Our starting design is a 78-residue helical minibinder, modelled with its first and third helices lying against the ribosomal RNA small subunit methyltransferase Nep1 from Thermofilaceae. Every structure and binding effect we will discuss is computed, not measured in a laboratory.

Here is the target: MKRISLILGDAALELVPPEIRNHPAVLNNARRRGKSPAEILLDKSIHYHAMKKLKNHEKRGRPDIVHMCLLNAHSSRLNEVGLLEVLIHTVNGEVIEINPATRIPRNYLRFTGVMEQLLVYGRVPPKGDVVLMRKLDTGLSDALRERGVMYVALLNEKGSPTTPRKLSELLMQFERHALIVGAFPHGDFSEDLYRVANVSFSLGSKAYDAWYIVARMIASLEDALGLWE

And here is the starting binder: FTEKEIFQQYLAINALANELHVIILPLLEGENTEEMRKQFEEIKAQFAEFKKTFDPEVPERHFEMMDYAIKIAESYMS

Predicted structure:
């Protein structure tokens, strides 16, 4: 194994969509933040009433899920030794590359500010020589092909039953592989992710929180690689 | 093939990959039964049929993964 790409799939991370920018909940939030309604993150805890008419609203507006997944991924020894890449595939089909050196803000409000910059400007920081996060010009299939990823496993409740240990041993058979963890609260994966995935696995009969699954799989890969020996 | 039919082809080759991995996982643990070998031959036959019949818009990566996974399974069965 040379490297794993962790894909946070159909991530519930987006700016407030145009359909609801004039709703009072959005306008009040934007005013308090000193930002345009077009420049703030959609967040169900703030915009719940505005979201009721949005298509697939149950799957949207949960940037806190993405935050927790990134904290677990970027604090790992797997990331420290250069064996982890993180890609975000948003609910809107955008692909975001996270530089392994990026320090994810521990504070959620600071995190949301960073994500707003990313989605507005296409990169973080908006200017300068070092890019910590960037929105790619390509779709997920092209991004994986460019990275030489042949094997893409999707973690899906309907997939073949396995354990973190057994899945890690299997993944070790491939030099370049990707693991998709759904970074949304409810619903099915988009067709984009089904087109990209080669195989699906289930880690149990219950839907576990995405950040817990990220932590369990990274820990299992670290053990398989002897990183704690 | 229509766009919908091509998507069903993605689902079909992914389902076959899952069937193959039901065999590969026990192989990695050292298990190798007659039934597993019979199932493996059926999977290879089905995959050969997919190679002949699928729309070329199904990405080569899906077929390359199957070829590689089949080689892994063969190495543990011999």
């Amino acid at each position: 194994m040379k490297r794993i790409s962790l894909i946070l799939g159909d991530a519930a991370l987006e700016l407030v969509p145009p359909e609801i920018r004039n709703h009072p909940a959005v306008l009040n939030n934007a005013r308090r933040r000193g930002k345009s309604p077009a420049e703030i993150l959609l967040d169900k805890s703030i915009h719940y009433h505005a979201m009721k008419k949005l298509k697939n609203h149950e799957k949207r507006g949960r940037p806190d899920i993405v935050h927790m997944c990134l904290l677990n991924a970027h604090s790992s020894r797997l990331n420290e030794v250069g064996l982890l890449e993180v890609l975000i595939h948003t609910v809107n089909g955008e692909v975001i590359e996270i530089n392994p050196a990026t320090r994810i803000p521990r504070n959620y409000l600071r995190f949301t500010g960073v994500m707003e910059q990313l989605l507005v400007y296409g990169r973080v920081p908006p200017k300068g020589d070092v890019v910590l996060m960037r929105k790619l010009d390509t779709g997920l299939s092209d991004a994986l092909r460019e990275r030489g990823v042949m094997y893409v496993a999707l973690l899906n409740e309907k997939g073949s039953p396995t354990t973190p240990r057994k899945l890690s041993e299997l993944l070790m058979q491939f030099e370049r592989h990707a693991l998709i963890v759904g970074a949304f609260p409810h619903g099915d994966f988009s067709e984009d992710l089904y087109r990209v995935a080669n195989v699906s696995f289930s880690l149990g009969s219950k839907a576990y929180d995405a950040w817990y699954i990220v932590a369990r799989m990274i820990a299992s890969l670290e053990d398989a690689l002897g990183l704690w020996e | 093939f229509t766009e919908k039919e091509i998507f069903q082809q993605y689902l079909a080759i992914n389902a076959l990959a899952n069937e193959l991995h039901v065999i590969i996982l026990p192989l990695l643990e050292g298990e190798n039964t007659e039934e597993m070998r019979k199932q493996f031959e059926e999977i290879k036959a089905q995959f050969a049929e997919f190679k002949k019949t699928f729309d070329p818009e199904v990405p080569e990566r899906h077929f390359e993964m199957m070829d590689y996974a089949i080689k892994i399974a063969e190495s543990y069965m011999s």

Helix 1 of the binder runs from the target's helix at E191 to R195, across the strand at V199 to F201, and on to the helix bearing R165 and L170. Helix 3 lies alongside, meeting the target's M150, Y151, N198 and F174. Each variant is made from the best design so far, which we will call the working design, and is compared with it.

We begin with E64D, in helix 3, where the binder's glutamate only grazes the target's M150. Relative to the working design, E64D is predicted to bind better. The aspartate keeps the charge on a shorter side chain and also just grazes M150, so the contacts do not explain the gain. We carry E64D forward.

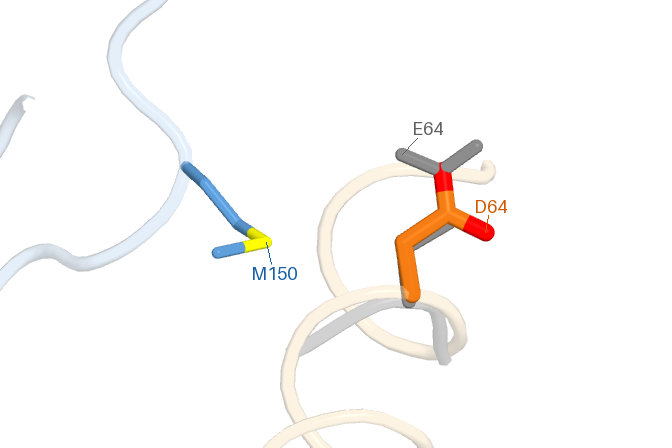
E64D beside the target's M150, with the old side chain in gray, the new one in orange and the target in blue. These views use one predicted model apiece and draw its polar contacts as dashes; the description keeps to bonds found in a majority of the models.

Next is F7L, near the start of helix 1. The binder's phenylalanine rests against the target's E191, Y194 and R195. What F7L does to predicted binding is weaken it greatly. Leucine reaches only E191. It is still hydrophobic, but this patch seems to need the breadth of a ring to cover the tyrosine and arginine too. F7 stays.

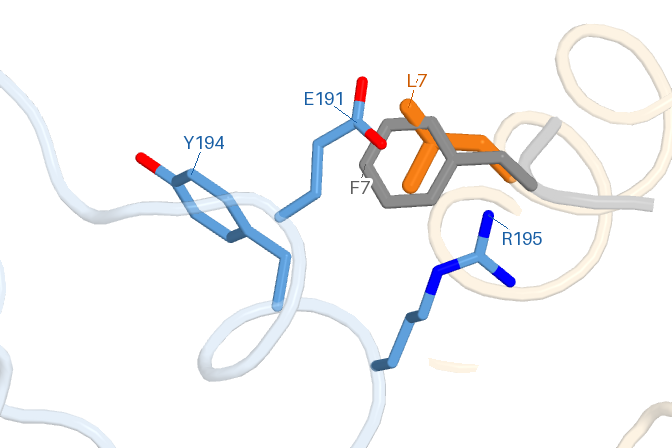
F7L with the target's E191, Y194 and R195.

Two turns along, we try N14D. The binder's asparagine hydrogen-bonds to the backbone of the target's Y194 and A197 and lies against N198. N14D, compared with the working design, is predicted to reduce affinity sharply. The aspartate loses those contacts and makes a hydrogen bond to the backbone of V199 instead. Asparagine can donate hydrogen bonds to backbone carbonyls, whereas aspartate ordinarily only accepts them and brings a charge that is costly to bury. That probably accounts for the loss, and we keep N14.

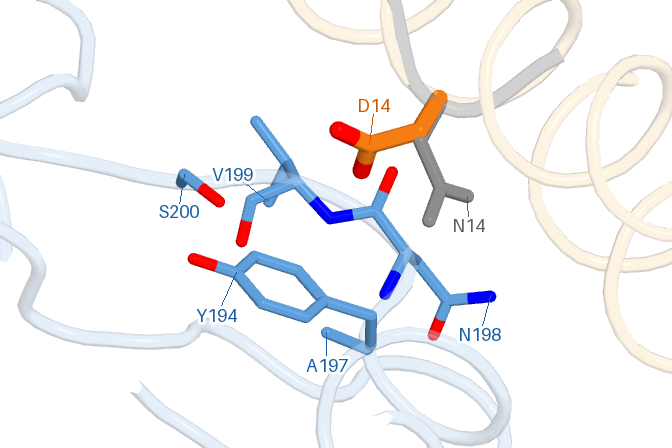
N14D with the target's Y194 and A197 through S200.

Now consider Y10R, where the binder's tyrosine leans on the target's R195. Set this mutation against the working design, and the prediction comes out far worse. The complex no longer has a reliable modelled arrangement, so we cannot describe new contacts. Plausibly, trading a ring that suits arginine for a second positive charge turns attraction into repulsion. Y10 remains.

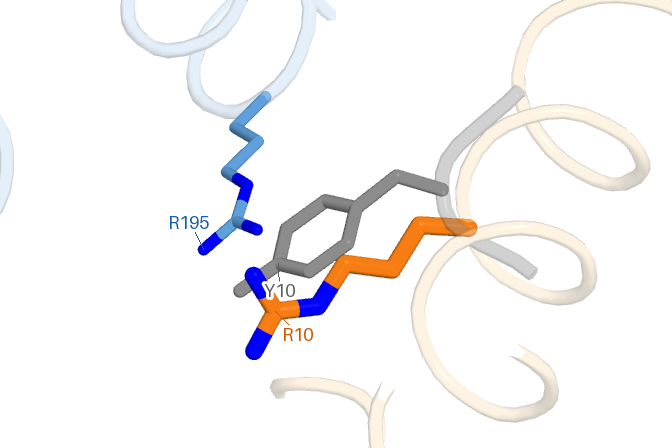
Y10R with the target's R195.

The next variant combines F7L and N14D, replacing both the ring on the target's E191, Y194 and R195 and the amide bonded to its backbone. Relative to the working design, the pair is expected to bind much worse. The model cannot place this binder with confidence. Each mutation was damaging alone, and there is no sign that either compensates for the other, so we take neither.

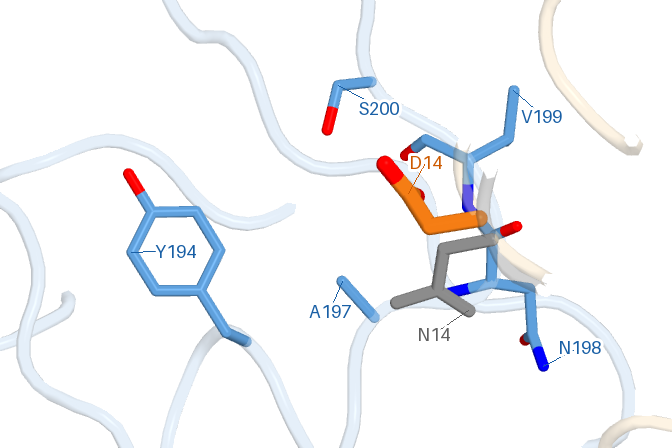
N14D, one of the paired mutations, with the target's Y194 and A197 through S200.

Back in helix 3, we try Y68N. The binder's tyrosine covers the target's M150 and F174 and hydrogen-bonds to the backbone of Q173. The expected effect of Y68N is to weaken binding. Asparagine retains only the contact with M150. A short polar side chain seems a poor substitute for a ring spanning two hydrophobic neighbours, and Y68 stays.

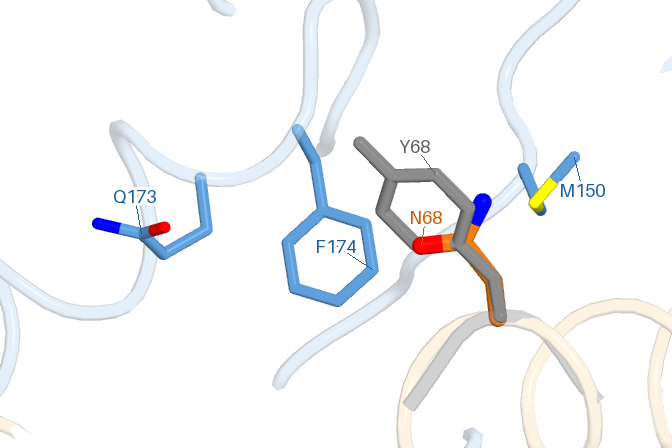
Y68N with the target's M150, Q173 and F174.

In the middle of helix 1 comes H21S. The binder's histidine hydrogen-bonds to the target's Y151 and presses against that residue, L170, V199 and F201. Compared with the working design, H21S is predicted to enhance affinity greatly. Serine keeps the hydrogen bond to Y151 with far less bulk. Elsewhere, the binder's I24 comes into contact with the target's L170, while the binder's R61 leaves M150. Perhaps histidine was crowding the site, and serine lets the helix settle. A residue that touches many neighbours need not be a good fit. H21S joins E64D in the working design.

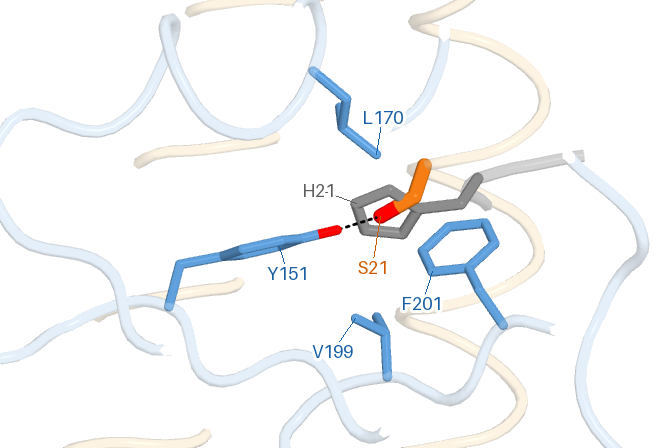
H21S with the target's Y151, L170, V199 and F201.

We now change two positions, with I24L and H62Y. The binder's I24 sits on the target's L170, and its H62 hydrogen-bonds to N198 and the backbone of R195. With the working design as reference, the computed verdict is far worse. Leucine still meets L170. Tyrosine keeps the bond to R195 but merely rests against N198. The lost hydrogen bond and the larger ring make H62Y a suspect, but neither mutation is tested alone, so we cannot assign the blame. Both are dropped.

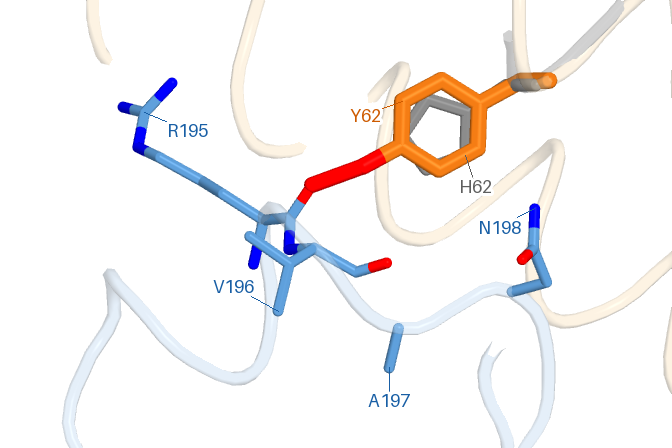
H62Y with the target's R195 through N198.

Another pair is L11M and R61M. The binder's L11 contacts the target's Y194, while its R61 hydrogen-bonds to N198 and the backbone of V196. Relative to the working design, this variant is predicted to bind worse. M11 still lies against Y194, but M61 only brushes V149, V196 and N198. Methionine cannot replace arginine's hydrogen-bond donors, which is a likely cause, although L11M may contribute. We keep L11 and R61.

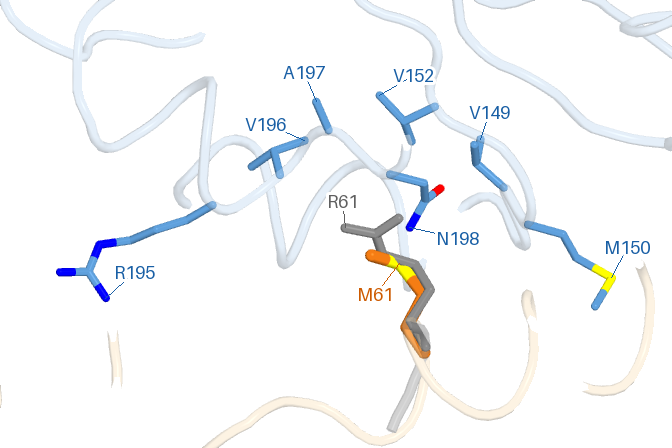
R61M with the target's V149, M150, V152 and R195 through N198.

Then we have N18T with L25I, both in helix 1. The binder's N18 hydrogen-bonds to the target's S160 and the backbone of S200, and touches V199. Its L25 lies on K166 and L170. What these mutations do to predicted binding is strengthen it. Threonine gives up S160, keeps S200 and V199, and adds F201, while isoleucine keeps leucine's partners.

The neighbours adjust as well. The binder's N14 exchanges its bond to the target's Y194 for one to S200 and gains contact with V199, and the binder's S21 now reaches F201. Threonine offers both a hydroxyl and a methyl group, which may suit a strand with polar backbone and hydrophobic side chains. Still, the credit belongs to the pair, and both go forward.

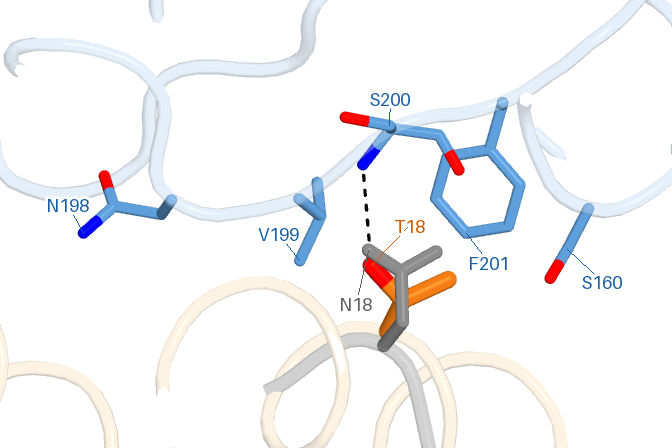
N18T with the target's S160 and N198 through F201.

We return to position 14 with N14F. The binder's asparagine now hydrogen-bonds to the target's S200 and the backbone of A197, and touches N198 and V199. N14F, compared with the working design, is predicted to reduce affinity. The ring contacts all four, plus Y194, but makes no hydrogen bonds. The binder's I25 gains the target's F201, while its T18 loses F201 and its S21 loses L170. Taken with N14D, this suggests that the site prefers a compact, neutral hydrogen-bond donor. N14 stays.

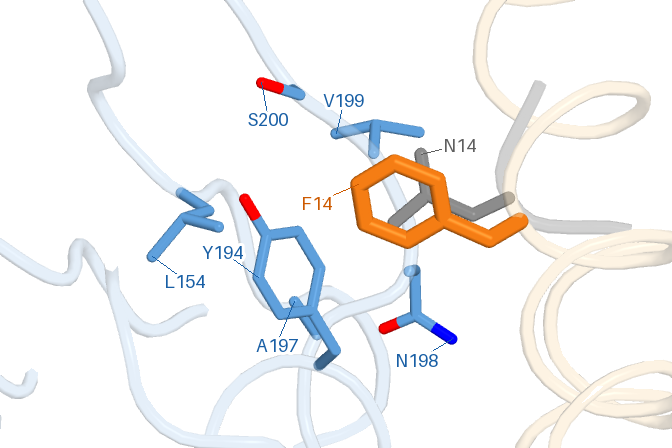
N14F with the target's L154, Y194 and A197 through S200.

Next is K4R, at a binder lysine with no lasting contact with the target. Put it beside the working design, and the two are predicted to be about equivalent. Arginine finds no lasting partner either, as we might expect for a charge-preserving swap outside the interface. We do not adopt it.

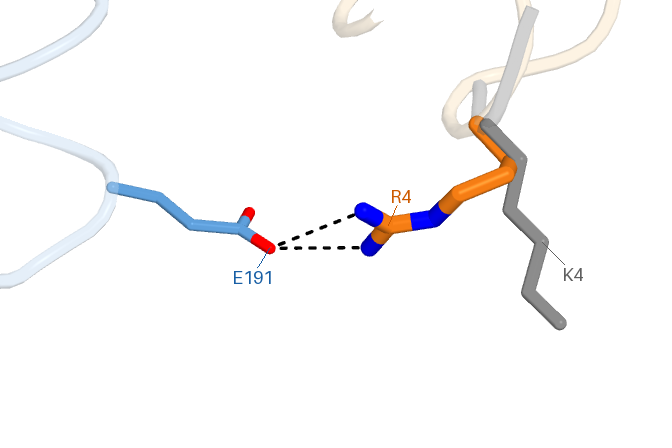
K4R with the target's E191.

Now K4R is paired with Y10F, which removes the hydroxyl from the binder's ring on the target's R195. Relative to the working design, this variant is expected to bind about the same. R4 again makes no persistent contact, and F10 still leans on R195. Since K4R alone changed little, the hydroxyl appears dispensable, and the earlier Y10R result more likely reflects the lost ring or the added charge. The working design is unchanged.

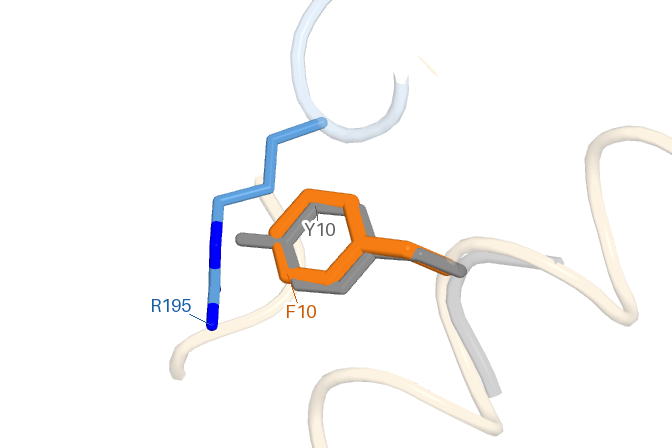
Y10F with the target's R195.

At the far end of helix 1 we try L28I, where the binder's leucine touches the target's E169 and Q173. What L28I does to predicted binding is leave it much as it is. Isoleucine keeps only Q173, and the binder's Y76 gains a hydrogen bond to that same residue. The loss and gain may offset each other, or this edge may simply be tolerant. L28 stays.

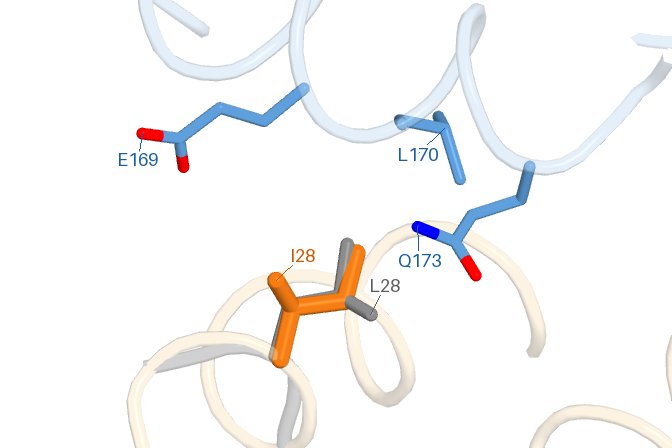
L28I with the target's E169, L170 and Q173.

We also combine Y10F with F54S. The binder's Y10 rests on the target's R195, while its F54 sits in a loop without any regular target contact. Compared with the working design, the pair is predicted to roughly preserve affinity. F10 holds on to R195, S54 stays clear of the target, and the binder's T18 loses its contact with F201 at no evident cost. Again a ring seems sufficient at position 10. Neither mutation is kept.

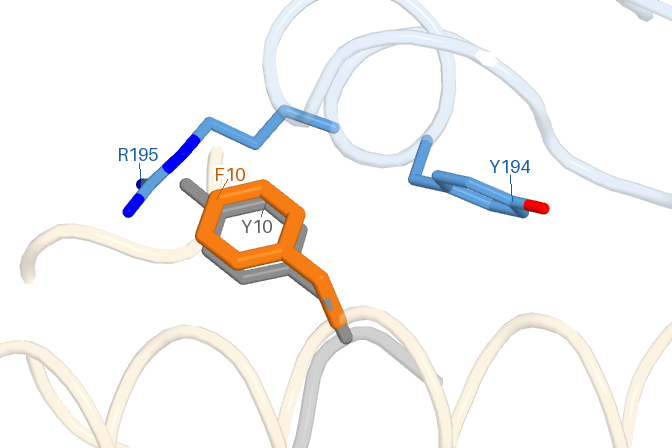
Y10F with the target's Y194 and R195.

The best design overall therefore carries N18T, H21S, L25I and E64D. It has a confidently modelled interface and is predicted to bind far better than the start.

Its sequence is: FTEKEIFQQYLAINALATELSVIIIPLLEGENTEEMRKQFEEIKAQFAEFKKTFDPEVPERHFDMMDYAIKIAESYMS

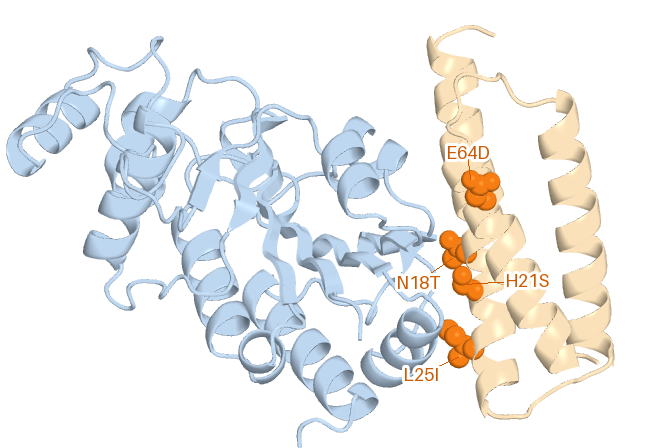
The final complex, with the target in pale blue, the binder in pale orange and the side chains that differ from the start as orange spheres.

So what does this target want from a binder? The predictions favor aromatic rings at binder positions 7 and 10, over the target's Y194 and R195, and at 68, over M150 and F174. Either tyrosine or phenylalanine serves at 10. Along the target's A197 to F201 and nearby Y151, they favor small, neutral polar residues: asparagine at binder position 14, serine at 21 and, on the evidence of a paired change, threonine at 18.

The favored design also places the binder's I24 and I25 on the target's L170, and keeps R61 and H62 hydrogen-bonded around N198, though these positions were changed only in pairs. Aspartate is preferred to glutamate at 64 for reasons we cannot see, while 4, 28 and 54 tolerate the swaps tried. The predictions argue against smaller side chains at 7 and 68, a positive charge facing the target's R195, an acid or a large ring at 14, and the bulk of histidine at 21.